User: What surface of the target does this binder cover? The target is a TIGR04282 family arsenosugar biosynthesis glycosyltransferase from Alicyclobacillus, possibly a single domain, and the binder is a 64-residue minibinder.

Target: MNTAVVMLSKSPIVDCCKTRLTGKLTQQQANGLQTALIEDIFGNILPENEYDLWVAAPTFESLNYFQRFTCRLLVQCGNDLGEKMKDLTDQLFSQGYGKVILIGSDMPLMTSGMLMDAIRHLDTCDCVIGPAADGGYYLIGMCRRIPEIFCGVDWSTDKVLRQTVQTLDSASLRHNQLPVHRDMDEWYDLVYYTSAEFAIPIPNTSRWLQQHCL

Starting binder: MKLIIGYDVGDRKPEEVIEEVAKKAKEMIESDPNSKLLSMEPEIKEFLGRLYVVIEAEVEKNEN

Backbone model:
């Protein structure tokens, strides 16, 4: 069964990334963190035979950065995150994928092993979720269209995971969760990643943190 | 190498969107001095009552 993995990401070259950090960092420094995250994630998820990798970026100009990686490209469409994710899943299921997995670009511990675990969960469940420590998710995957999980969600709040699970339960859809991980969005997240050791290599992110958060 | 780009037509006219998307895709590919566009095949595909532009481009990557 054919699987698409889609990373939603801004371009660290032409977009303004990590804007919640610019109270302490310049925009150039914040974009540098996004570069480091993207490089570590791609280093851990490429190359793979078990899925096609896609990047969905806000504009055609944003896509230019991602030509440096082995991936397929999409332009995000929609007025909010939910509409964008619904459109992405609709498009990819319509192209004949049997499984679609959406990931962010903010969790540097993402690996092909986690993606393979998500793919295996979708053999027995309708939906798989990678829960984020902040109450959202770093991964959501499905083996068929489930547009309702993107509706009525308070995006950018700690309610996202709960609301998503409530929708799945109300629809009697089977779901499982991967281990909890932490996105790098706020200063506290940077402190967390500076103070801990990880088995998964994140050399670019670690170097950026050493330069800016000792 | 084969580059695949997808774009949702939305409520716009497909003939206008395909022209716009093909132009932007060509500009994006050619903005990399190490890339040479060999061919580009845009088409409109319909899935679940929605229209998409799908571009398959053959791109040669060279080192200068």
């Amino acid at each position: 069964m054919n699987t698409a993995v889609v990373m939603l990401s801004k371009s660290p070259i032409v977009d303004c990334c990590k804007t919640r950090l610019t109270g302490k960092l310049t925009q150039q420094q914040a974009n540098g963190l996004q570069t480091a995250l993207i490089e570590d994630i791609f280093g851990n998820i490429l190359p793979e035979n078990e899925y096609d990798l896609w990047v969905a970026a806000p504009t055609f100009e944003s896509l230019n950065y991602f030509q440096r990686f082995t991936c397929r490209l999409l332009v995000q469409c929609g007025n909010d995150l939910g509409e964008k994710m619904k459109d992405l899943t609709d498009q990819l299921f319509s192209q004949g994928y049997g499984k679609v997995i959406l990931i962010g670009s903010d969790m540097p511990l993402m690996t092909s092993g986690m993606l393979m675990d998500a793919i295996r969960h979708l053999d027995t469940c309708d939906c798989v979720i990678g829960p984020a420590a902040d109450g959202g998710y770093y991964l959501i995957g499905m083996c068929r269209r489930i547009p309702e999980i993107f509706c009525g969600v308070d995006w950018s709040t700690d309610k996202v995971l709960r609301q998503t699970v409530q929708t799945l339960d109300s629809a009697s859809l089977r779901h499982n969760q991967l281990p909890v991980h932490r996105d790098m969005d706020e200063w506290y997240d940077l402190v967390y990643y500076t103070s801990a050791e990880f088995a998964i290599p994140i050399p670019n992110t670690s170097r950026w943190l050493q330069q800016h958060c000792l | 190498m084969k580059l695949i780009i997808g774009y949702d037509v939305g409520d716009r006219k497909p003939e206008e969107v395909i022209e716009e998307v093909a132009k932007k895709a060509k500009e994006m590919i050619e903005s990399d001095p190490n890339s040479k566009l060999l061919s580009m095949e845009p088409e409109i595909k319909e899935f679940l009552g929605r229209l998409y532009v799908v571009i398959e481009a053959e791109v040669e990557k060279n080192e200068n």

Reply: It covers an exposed strand edge and the helices on either side. Its first strand pairs with the target's backbone at L73, its helix lies against target F60, L63, N64 and Q67, and its other strands reach the helix running from D87 to Q95. All structures and outcomes here come from computation rather than experiment.

User: Binder I4 rests against target W54 and R72 and pairs with L73. Does I4F favour binding or disfavour it?

Reply: The prediction disfavours it. The mutant has no reliable placement, perhaps because a ring crowds the paired strands.

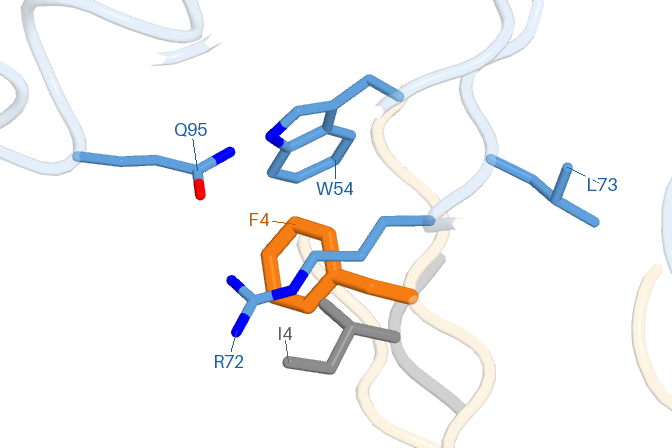
I4F near target W54, R72, L73 and Q95, with the old side chain gray, the new one orange and target residues blue. The close-ups each come from a single predicted structure, whose polar contacts are dashed; a bond that most other predictions lack is treated as absent in the text.

User: Binder K24 lies against target F60. Does K24R do anything to binding at all?

Reply: Yes, it weakens predicted binding. The docking becomes uncertain; arginine's bulkier charged tip may fit poorly beside F60.

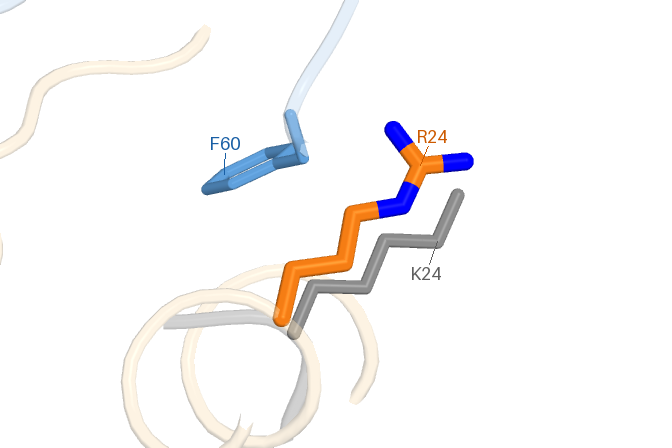
K24R overlaid on the earlier pose, beside target F60.

User: Binder V21 touches target F60, and I29 grazes Q67. Estimate whether V21F/I29L improves, impairs or maintains binding.

Reply: It likely impairs it, with no convincing complex predicted. Crowding at F60 is plausible, but either edit could be responsible.

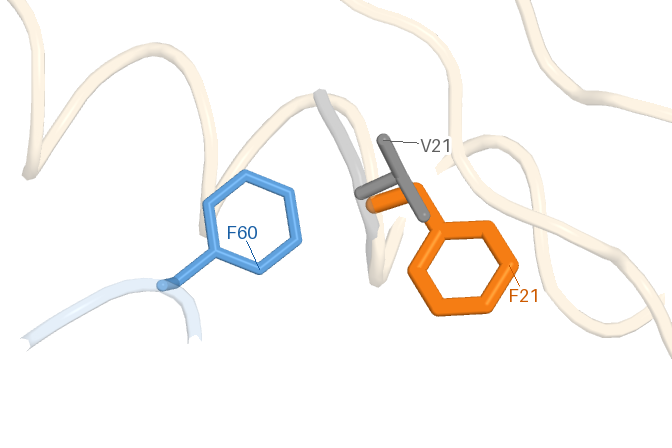
V21F overlaid on the earlier pose, beside target F60.

User: Binder M28 contacts target L63, N64 and Q67, and S31 hydrogen-bonds to N64. Does M28Y/S31F give better affinity than the starting design?

Reply: No, poorer predicted affinity, and an uncertain pose. Two rigid rings may not fit where a flexible methionine and small serine do.

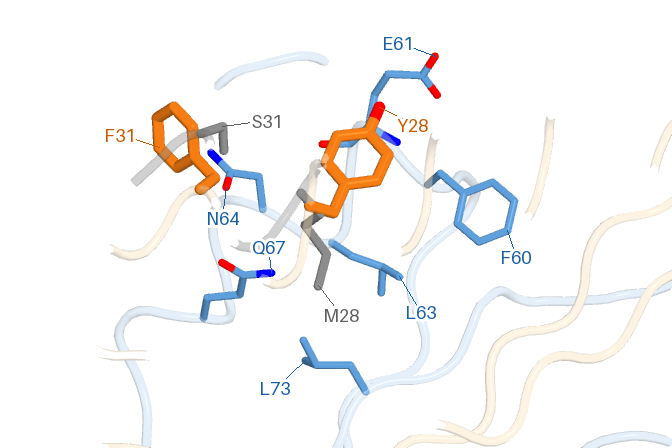
M28Y/S31F near target F60, L63, N64 and Q67.

User: Binder Y52 leans on target Q91. Does Y52K cost us anything in binding?

Reply: Yes, binding is expected to drop. No dependable pose emerges, possibly because lysine lacks the flat face that covers Q91.

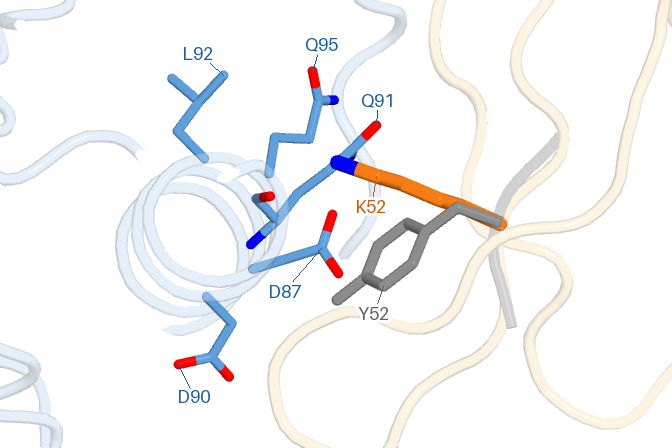
Y52K overlaid on the earlier pose, near target D87, D90 and Q91.

User: Binder D8 touches target C77 and the like-charged D87, while K61 brushes Q67. Does D8E/K61G favour binding or disfavour it?

Reply: It disfavours modelled binding, leaving the placement unclear. Glutamate keeps the negative charge and glycine may loosen a strand, though their effects cannot be separated.

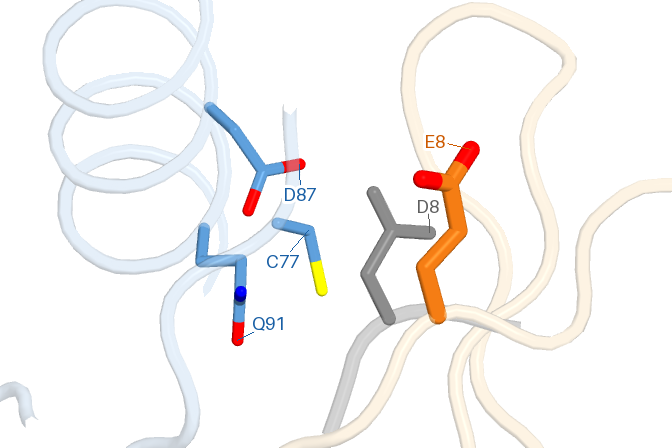
D8E near target C77, D87 and Q91.

User: Back at binder K24, against target F60, does K24D do anything to binding?

Reply: Yes, it strengthens predicted binding and becomes the current lead. D24 still touches F60, and binder F47 gains contact with target D90. Given K24R, a short or acidic side chain seems preferable to a long basic one, though the contacts don't show why.

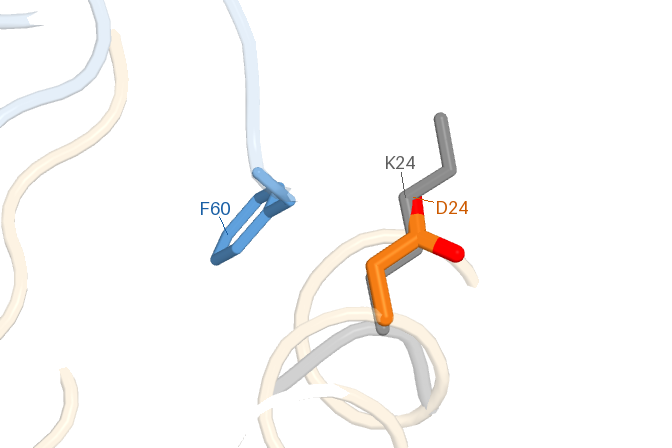
K24D beside target F60.

User: Binder D8 sits by target C77 and D87, and S35 has no steady partner. Estimate how D8P/S35Q affects binding.

Reply: It likely improves it, by prediction, so both edits join the current lead. P8 nestles against target V75 and C77, and Q35 hydrogen-bonds to Q67, although binder S31 loses its bond to N64, Y7 its backbone bond to Q91, and I5 its contact with F60. Relief of repulsion with D87, the new bond, or both may explain the gain.

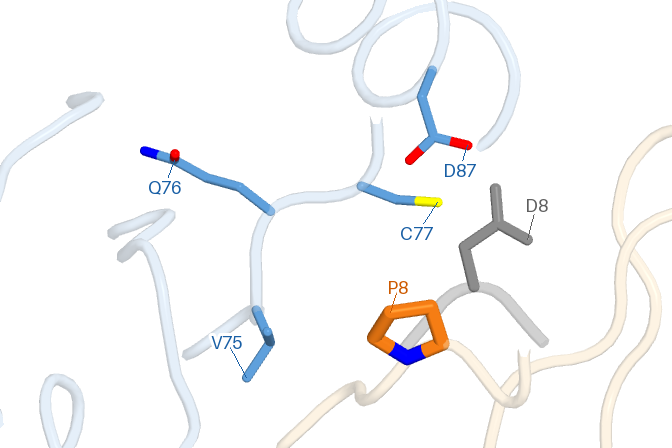
D8P near target V75, Q76, C77 and D87.

User: Binder K2 makes no lasting target contact. Does K2E give better affinity than the current lead has?

Reply: Yes, better computed affinity, and it is carried forward. E2 has no steady partner either, so contacts leave this unexplained.

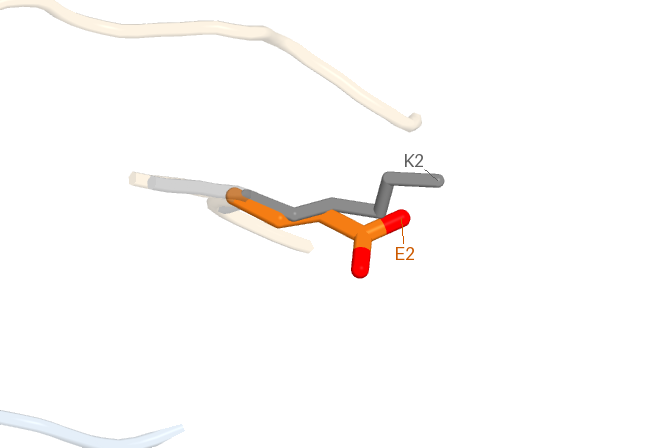
K2E, with no target residue close enough to draw.

User: Binder I5 touches target L73. Does I5L cost us anything?

Reply: Yes, a large predicted loss, with no trustworthy pose. Isoleucine branches next to the backbone and suits strands, so leucine may unsettle the pairing edge.

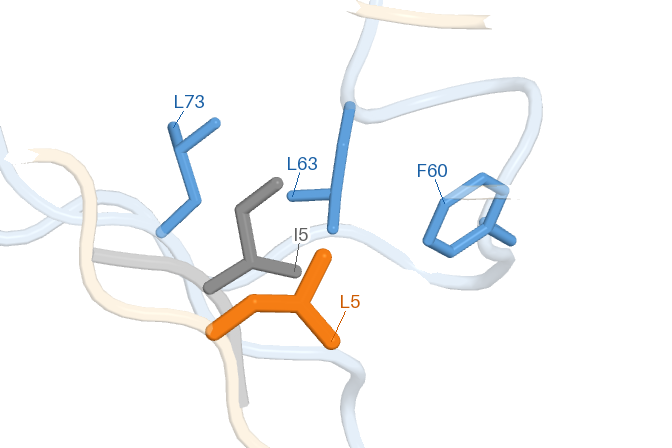
I5L near target F60, L63 and L73.

User: Binder G6 pairs with the backbone of target L73 and V75, and L48 touches D90 and R145. Does G6Y/L48K favour binding or disfavour it?

Reply: The model disfavours it. Y6 keeps the pairing, reaches W54, L74 and Q91, and hydrogen-bonds to Q95. However, binder I4 loses W54, and K48 puts positive charge beside R145. Displacement or repulsion could outweigh the added contacts.

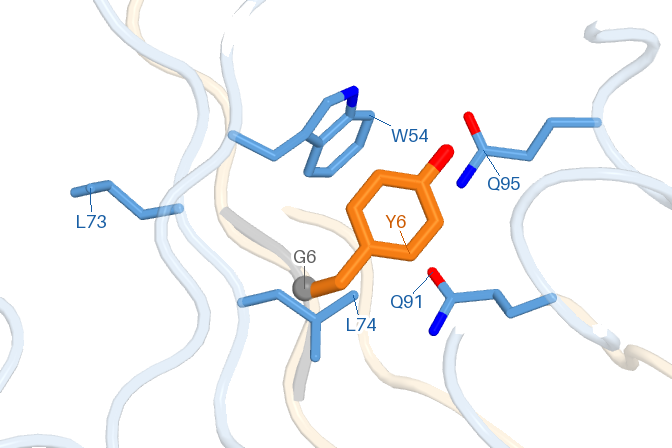
G6Y among target W54, L73, L74, Q91 and Q95.

User: Binder F47 covers target Q91, S94 and Q95. R50 forms salt bridges with target D87 and D90, near the positive K86. Does F47Y/R50K do anything to binding?

Reply: Yes, it strengthens modelled binding, making this mutant the current lead. Y47 covers the same residues, while K50 bridges only to D87 and avoids K86. Less repulsion may help, as may a hydroxyl on this polar surface.

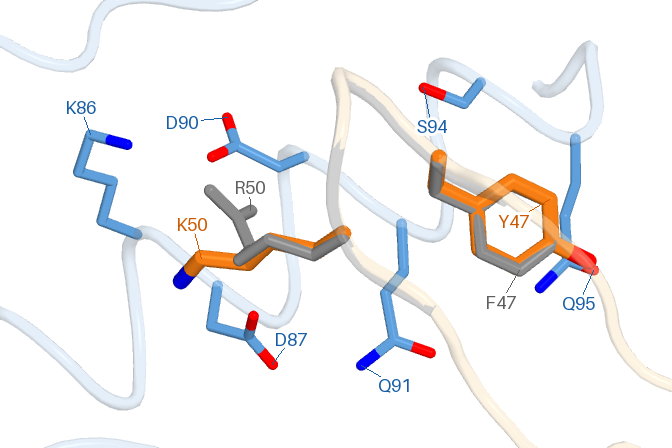
F47Y/R50K near target K86, D87, D90, Q91, S94 and Q95.

User: Binder A25 only just reaches target F60. Estimate the effect of A25L on binding.

Reply: It likely impairs predicted binding. L25 presses on F60 and binder I5 gains L63, but binder L3, I4 and M28 lose target L73, W54 and L63, respectively. The extra bulk may wedge the surfaces apart.

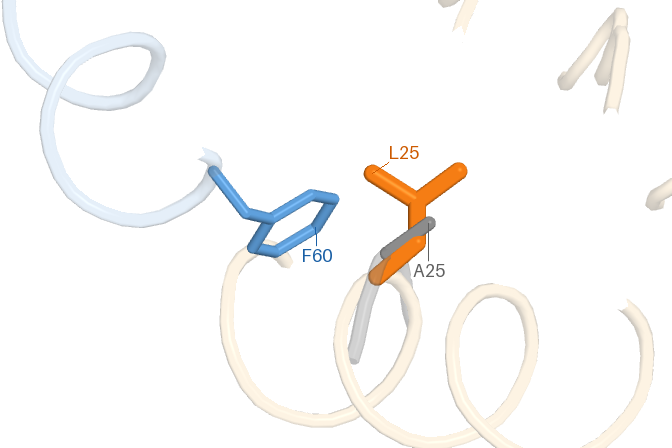
A25L beside target F60.

User: Binder P8 sits against target V75 and C77, and L48 against D90 and R145. Does P8F/L48I give better affinity than the current lead?

Reply: No, far poorer predicted affinity, and the docking is unresolved. Phenylalanine may overfill proline's space, or isoleucine may distort the loop.

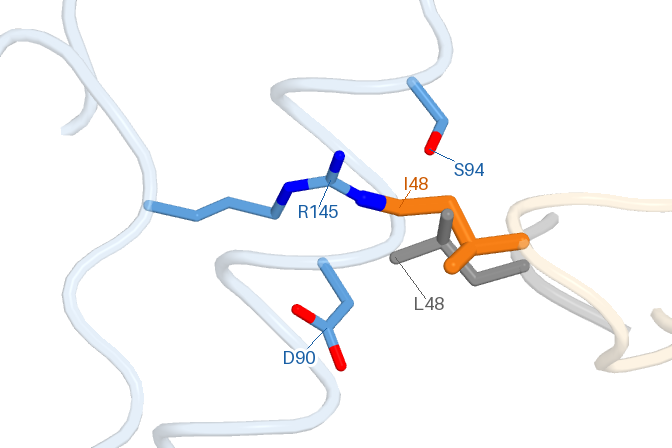
L48I near target D90, S94 and R145.

User: Binder K61 hydrogen-bonds to the backbone of target Q67. Does K61E cost us any binding?

Reply: Yes, the expected loss is large, with no credible placement. Glutamate cannot donate a hydrogen bond to a backbone carbonyl, which may explain it. Neither can a glycine side chain position, consistent with D8E/K61G.

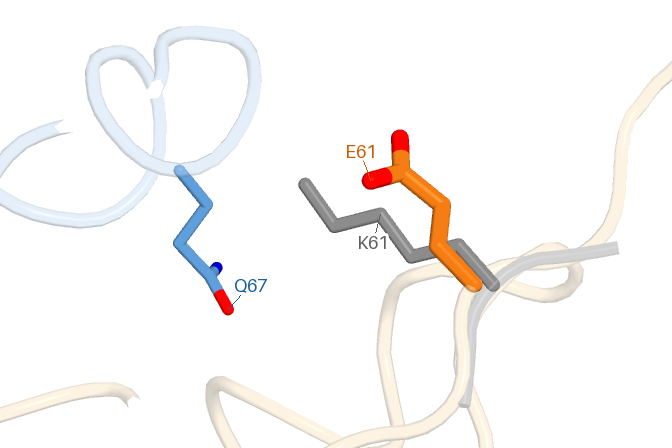
K61E beside target Q67.

User: Binder G6 pairs with target L73 and V75, and M28 spans F60, L63, N64 and Q67. Does G6W/M28Q favour binding or disfavour it?

Reply: The prediction strongly disfavours it. W6 keeps the pairing and reaches W54, L74, Q91 and Q95. Q28 hydrogen-bonds to Q67 and the F60 backbone but leaves L63. Binder Q35 loses its bond to Q67, and Y47 loses Q91 and Q95. The ring may displace Y47, or glutamine may be too polar for L63.

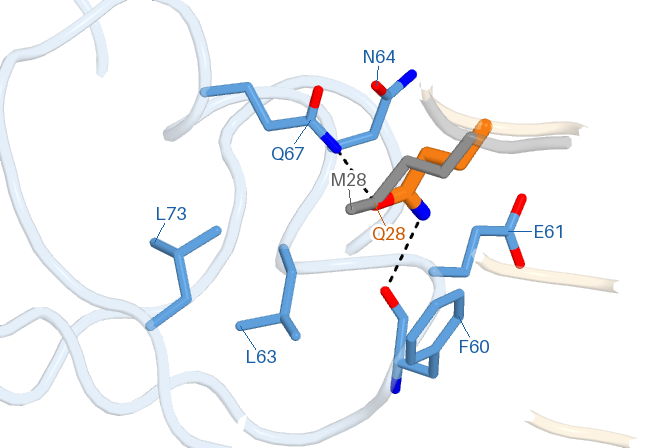
M28Q near target F60, L63, N64 and Q67.

User: Which design comes out best, and what does this target want?

Reply: The best carries K2E/D8P/K24D/S35Q/F47Y/R50K, with a confidently modelled interface and far better predicted binding than the start.

Final binder: MELIIGYPVGDRKPEEVIEEVAKDAKEMIESDPNQKLLSMEPEIKEYLGKLYVVIEAEVEKNEN

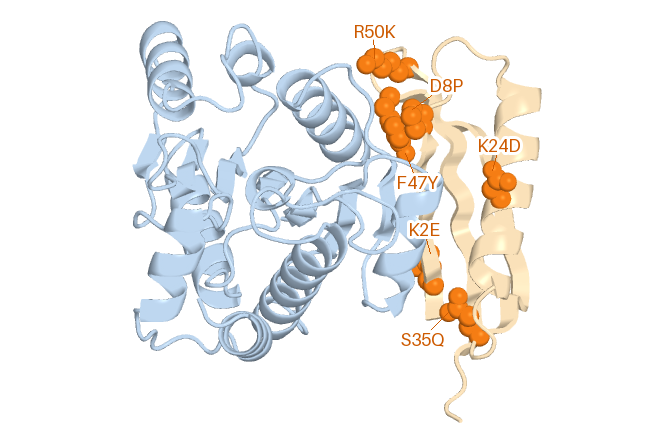
The final complex, with the target pale blue, the binder pale orange and changed side chains as orange spheres.

The predictions favour a strand paired with target L73 and V75, using binder I4, I5, G6 and a compact, uncharged P8. Target F60 and L63 suit modest hydrophobic side chains, with binder V21 and a small A25 by F60, M28 spanning both, and a short, acidic D24 alongside. Target Q67 takes hydrogen bonds from binder Q35 and K61. The helix around target Q91 suits the rings of binder Y47 and Y52, with K50 meeting D87 and an uncharged L48 beside R145.

They argue against added bulk along the paired strand or beside F60, leucine at binder position 5 and an acid at 61. Like charges near target D87, K86 or R145 also look worth avoiding, although that evidence, like the evidence on binder positions 6, 8, 21, 28, 35 and 47, comes only from paired edits.